# Designing a minibinder against Veillonella RsfS

A tryptophan sits on a beta strand of our target, the ribosomal silencing factor RsfS from Veillonella. The site around it includes hydrophobic strand residues, a loop bearing serines and leucines, and a helical stretch rich in aromatic side chains. We approach it with a helical minibinder of 75 residues. Nothing here comes from an experiment: every structure and every outcome is a prediction.

The target sequence: MKEKQDIKKITLALAQAGFDKKGTDIEIMDLEGLSSLADYFVLVSASNVKQAQSIADEIEDKGAEEGVTVLHREGYHEGEWILLDFGDIICHVFGGKETRTFYGLEQLWSDAARVEFVGA

The starting binder: SAREAKKRAVSEEMKSLARKMFEQKGIDDEEELQETKEEIAEIVKEYGDTISAAPLALKALSNRVHDYLVRKAAQ

Predicted complex (target, then binder):
Amino acid sequence: MKEKQDIKKITLALAQAGFDKKGTDIEIMDLEGLSSLADYFVLVSASNVKQAQSIADEIEDKGAEEGVTVLHREGYHEGEWILLDFGDIICHVFGGKETRTFYGLEQLWSDAARVEFVGA
Amino acid sequence: SAREAKKRAVSEEMKSLARKMFEQKGIDDEEELQETKEEIAEIVKEYGDTISAAPLALKALSNRVHDYLVRKAAQ
């Protein structure tokens, strides 16, 4: 059973996986108490489809190492918006900044706290 | 059941977000909003047992908003 602090630690590890594959503008949104959709969103920007797929692969591999399973994956082939659903954590990898800005997830949950992430 | 309660919660939250996005984009078209909510409900029904449908519903919502704005600009 994962505790809440374990879930946050796993979320940071998934964000680091995105950073390791040169993802940019990495944001972690804390949705606890604000949404029934997940506890955390991880947002990562890629410069193109191939990089977005590479980032998603690394995040999925990191999840497996942390003992969390991808329950559902969407948009991988197109690479414009790849969704990796880990249950309590949903990772979003965008193939471009314009697409990310248009969908505006950060604006829709603008009152969500942000978890500080500094890639190492 | 807990699964059905979760699907209802996700569906209602996404419908509320649809109205919020319409308001943010300046869309005052209740018929288009109703059709958007119906599409959201279909997405949640299909995927709600195993995944949060939120990003899929948000993508669908965003596409409808984009297409609507393009149509209105062409009028």

That tryptophan is W81, and at the start the binder's L58 and K59, on helix 3, lie against it. The same helix reaches the target's L37, L83, F102 and Y103. The binder's helix 1 runs from the target's S35 and S36 to its L108 and W109. Each mutant makes one substitution in the best binder so far, which we call the working design, and is judged against it.

1. We begin on helix 1 with K6R, which leaves the prediction about where it was. The lysine only grazes the target's S36, and the arginine finds no lasting partner, so little is lost or gained.

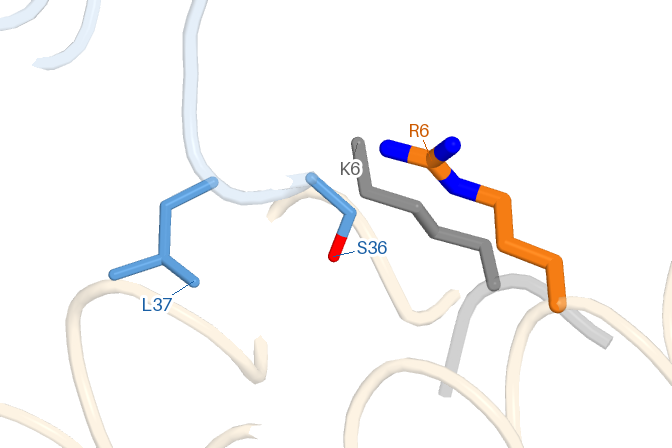
K6R near the target's S36 and L37, with the old side chain in gray, the new one in orange and target residues in blue. These views use one predicted model apiece and draw its polar contacts as dashes; the text counts only contacts that most of the models share.

2. E13M, further along helix 1, comes out level in the prediction. The glutamate hydrogen-bonds to the target's S35 and S36, including the S36 backbone. Methionine gives up those bonds but still rests against S35 and L37, which suggests that nonpolar contact can stand in for them. Elsewhere, the binder's P55 gains the target's I90 while L58 loses W81. We keep the glutamate.

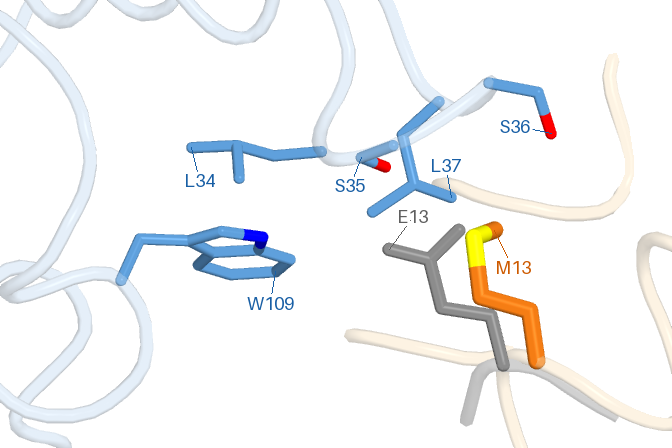
E13M beside the target's L34, S35, S36, L37 and W109.

3. On helix 3, A54Y is computed to be neutral. Alanine touches the target's L37, and tyrosine extends to F41 and I90 as well. The contacts do not explain why the added reach earns nothing, and alanine stays.

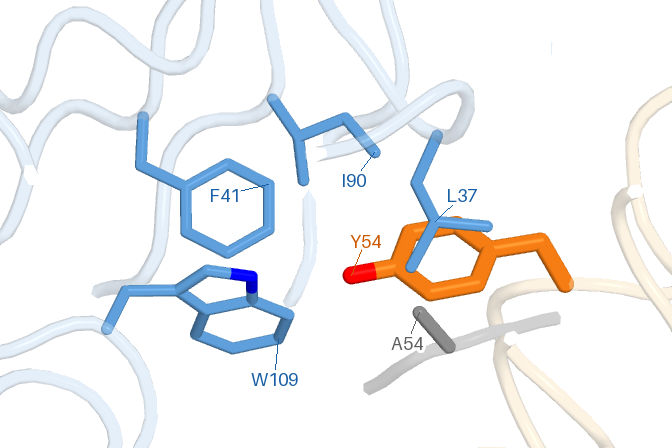
A54Y with the target's L37, F41, I90 and W109.

4. S62A, also on helix 3, is a better predicted binder. Serine lies against the target's Y103, while alanine meets both Y103 and W81. A methyl group probably suits these aromatic neighbors better than a hydroxyl with no hydrogen bond to the target. This mutant becomes the working design.

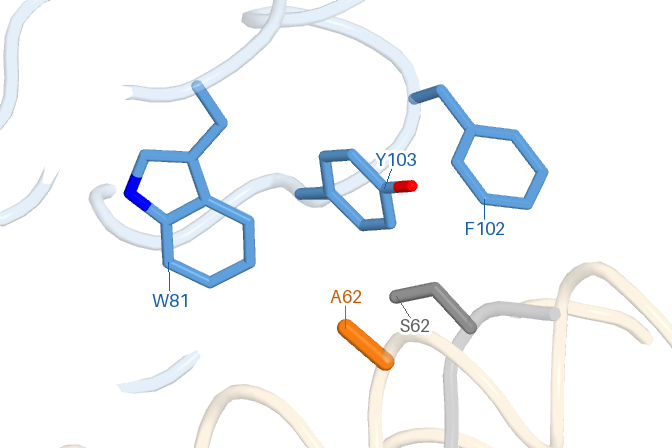
S62A with the target's W81, F102 and Y103.

5. Back on helix 1, L17F comes out behind in the prediction. Leucine fits against the target's L108 and W109, but phenylalanine keeps only W109. The binder's K20 also loses its packing and backbone hydrogen bond with L108, and E13 parts from the target's L37. The rigid ring may be pushing its neighbors out of place.

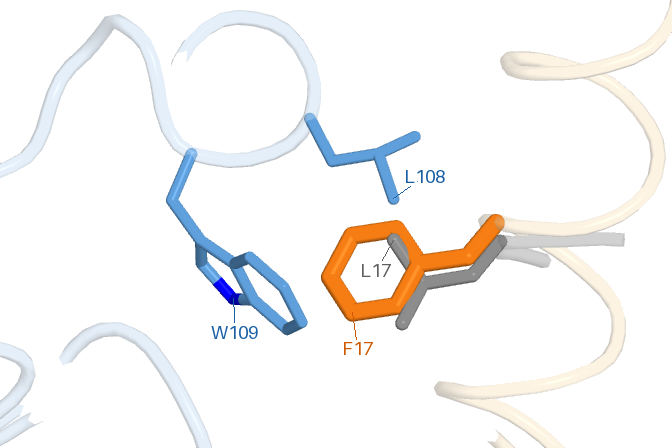
L17F beside the target's L108 and W109.

6. E13Q is computed to be unfavorable. Glutamine preserves the hydrogen bonds to the target's S35 and S36, yet drops both the negative charge and the contact with L37. Charge alone is a weak explanation, since neutral methionine is tolerated in the starting design. The L37 contact, which methionine keeps, is a likelier one.

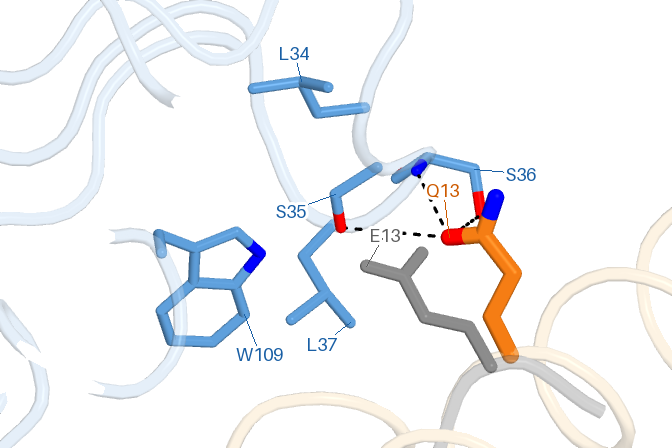
E13Q with the target's loop from L34 to L37, and W109.

7. With E13N we get a poorer predicted binder. The shorter asparagine holds only a hydrogen bond to the target's S36 and no longer lies against S35 or L37. The binder's L56 also loses the target's E74. Taken together, the variants suggest that in this pose position 13 needs to fit closely along the loop, so glutamate remains.

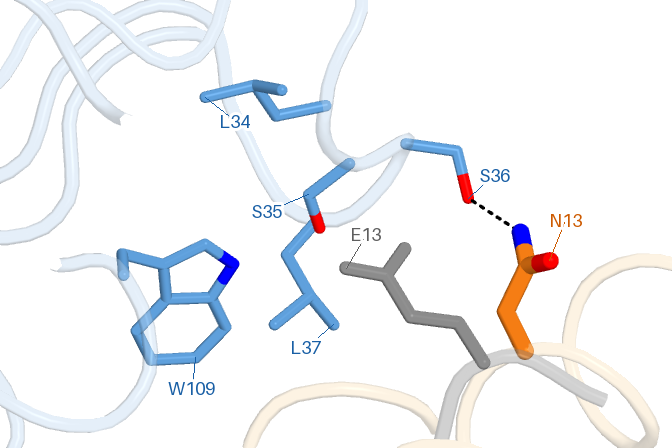
E13N near the target's S35, S36, L37 and W109.

8. P55Y, on helix 3, comes out far ahead in the prediction. Proline sits on the target's H72, L83 and D85. Tyrosine lies across E74, W81 and L83 and hydrogen-bonds to the W81 backbone, plausibly giving a broad ring a polar anchor. The whole binder shifts too: its V10 meets the target's L37, K20 bonds to S110, and D49 reaches H72. In exchange, the binder's E13 and M14 leave L37, and K25 releases the target's F102 backbone. Some of the gain may come from this rearrangement. The working design now carries S62A and P55Y.

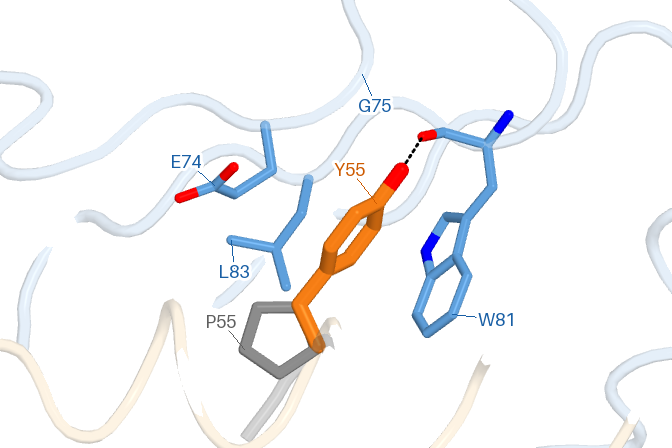
P55Y with the target's E74, G75, W81 and L83, the old binder being laid onto the new pose.

9. K6R returns in this new setting and makes no clear difference to predicted binding. Where lysine brushes the target's S36, arginine now hydrogen-bonds to its backbone. Such a bond may barely repay the cost of ordering a flexible side chain, and we do not carry it forward.

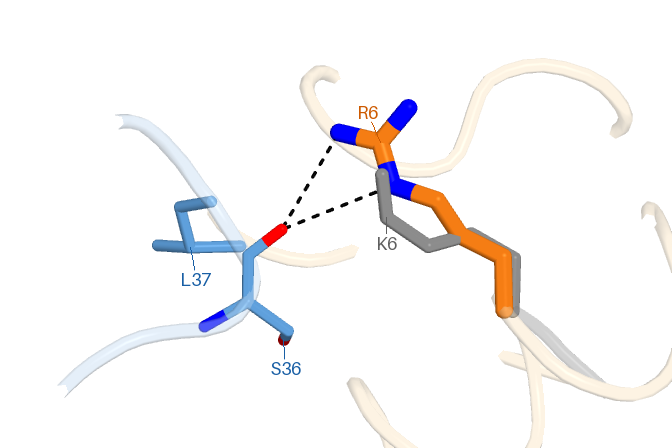
K6R beside the target's S36 and L37.

10. I51K, early in helix 3, is a poorer predicted binder. Isoleucine nestles among the target's L37, L83, D85 and I90. Lysine forms a salt bridge with D85 and bonds to the backbones of L37 and G87, but loses L83, while the binder's E13 loses a hydrogen bond to the target's W109. Placing a charge on this largely hydrophobic patch likely costs more than the new bonds return.

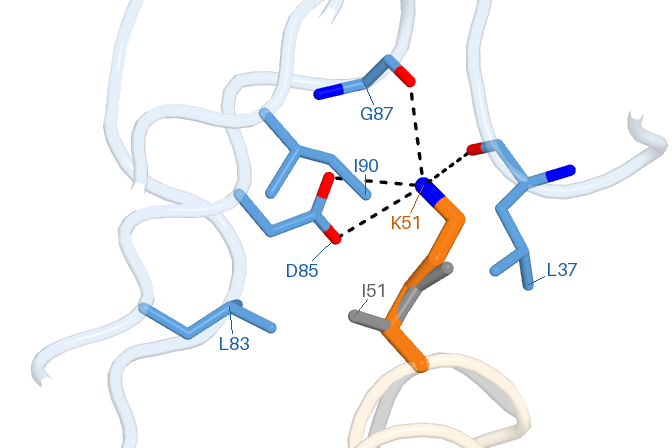
I51K among the target's L37, L83, D85, G87 and I90.

11. In a binder loop, D49H is computed to be neither favorable nor unfavorable. Both side chains touch the target's H72 and hydrogen-bond to it, so they appear to do the same job. Aspartate stays.

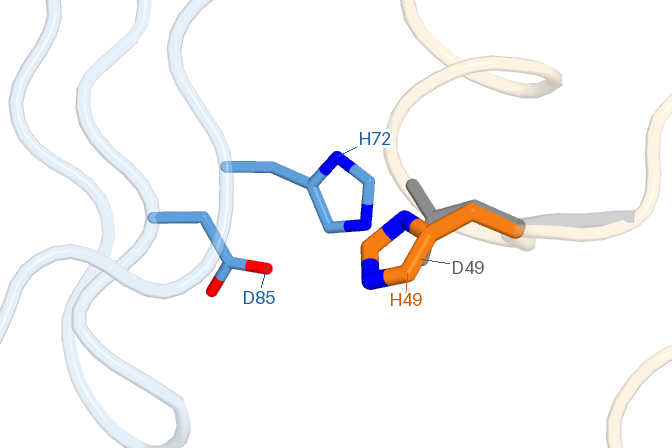
D49H with the target's H72 and D85.

12. The prediction is essentially unmoved by A9S on helix 1. Alanine skims the target's S36, and serine has no stable contact. Elsewhere, the binder's R3 gains a salt bridge to the target's D85 and backbone bonds to L37 and G87, while the binder's V10 and D49 lose their packing on L37 and H72. These changes may cancel, and we keep alanine.

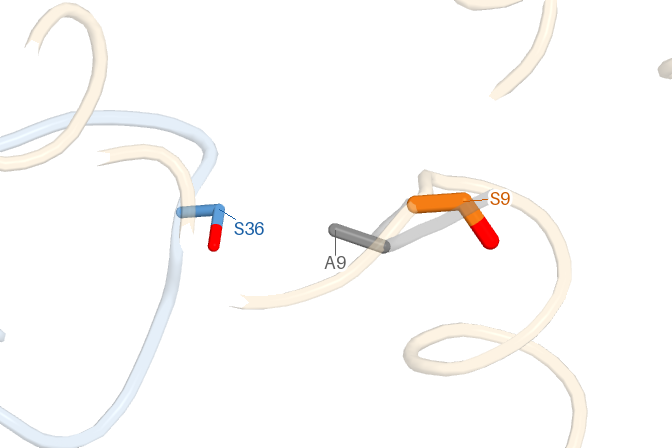
A9S near the target's S36.

13. K59R, on helix 3, is about as good a predicted binder as the working design. Like lysine, arginine lies along the target's W81 and Y103, and it adds a salt bridge to E78 and a hydrogen bond to Y103. Competition from water may blunt those additions. Lysine is retained.

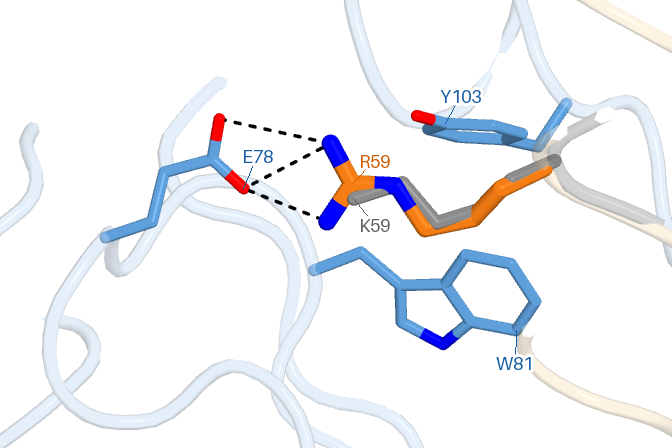
K59R with the target's E78, W81 and Y103.

14. Next door, L58I comes out even in the prediction. Leucine contacts the target's W81 and W109, and isoleucine keeps both and adds L105. Either hydrophobic shape seems to fill the space, and the working design is unchanged.

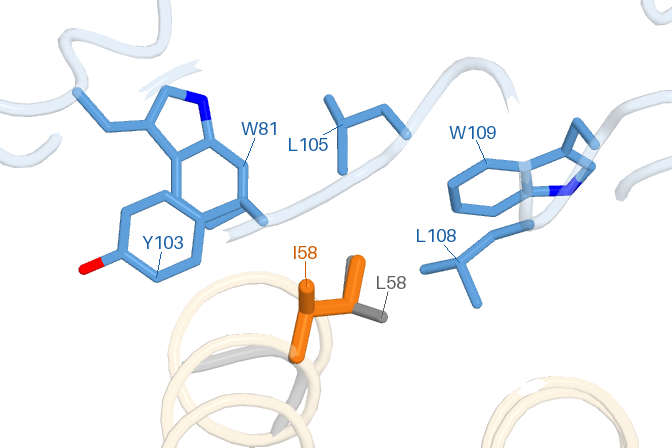
L58I among the target's W81, Y103, L105, L108 and W109.

15. Y55M is computed to be strongly unfavorable. Methionine keeps the target's L83 but turns toward L37, D85 and I90, abandoning E74, W81 and the backbone hydrogen bond. The binder's M14 and K25 return to their earlier partners, while its E13 and K20 lose their bonds to the target's W109 and S110, and its I51 leaves L83. Hydrophobic bulk alone appears insufficient, although we cannot separate the value of tyrosine's ring from that of its hydroxyl.

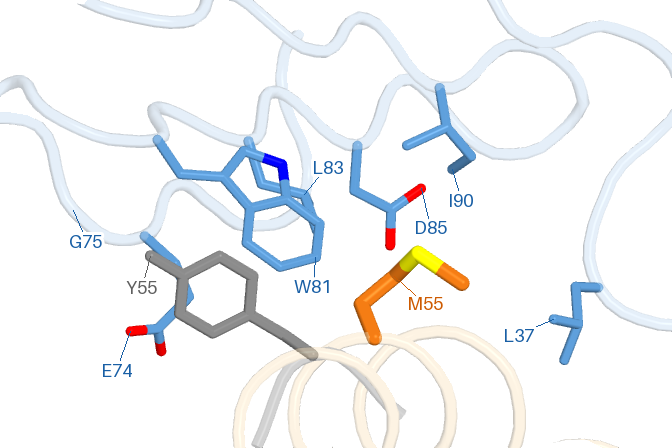
Y55M with the target's L37, E74, W81, L83, D85 and I90.

16. Q24S, on helix 1, leaves predicted binding much the same. Glutamine leans on the target's Q107 and bonds to its backbone. Serine loses the packing but makes its own hydrogen bond to Q107, which may compensate. Glutamine stays.

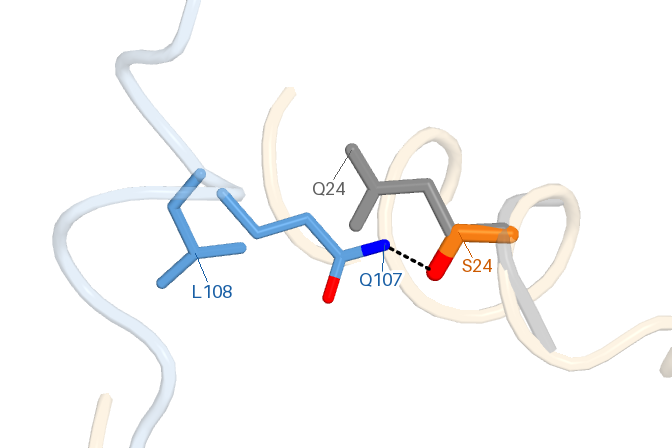
Q24S beside the target's Q107 and L108.

The best design overall combines S62A and P55Y. It is a far better predicted binder than the start, and its interface is modelled with confidence.

Its sequence: SAREAKKRAVSEEMKSLARKMFEQKGIDDEEELQETKEEIAEIVKEYGDTISAAYLALKALANRVHDYLVRKAAQ

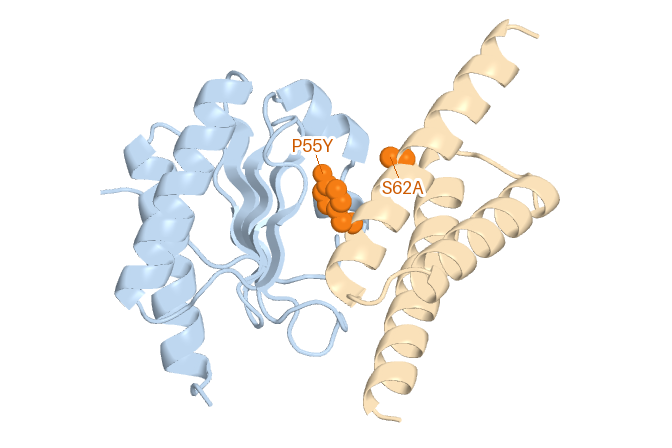
The whole final complex, with the target in pale blue, the binder in pale orange and the substituted Y55 and A62 as orange spheres.

So what does this target want from a binder? Above all, the predictions favor tyrosine at binder position 55, covering the target's E74, W81 and L83 and bonding to the W81 backbone. Along the same helix they favor a small nonpolar residue at 62, against the target's F102 and Y103, and a hydrophobic one at 51, against L37, L83 and I90. Leucine and isoleucine serve equally at 58.

On helix 1, the predictions favor leucine at 17, against the target's L108 and W109, and glutamate over either amide at 13, beside S35 and S36. Methionine matches glutamate there, though all the position 13 comparisons precede the shift in pose. The choices to avoid are proline or methionine at 55, lysine at 51, phenylalanine at 17, and glutamine or asparagine at 13. Extra contacts from positions 6, 54 and 59 bring no predicted gain.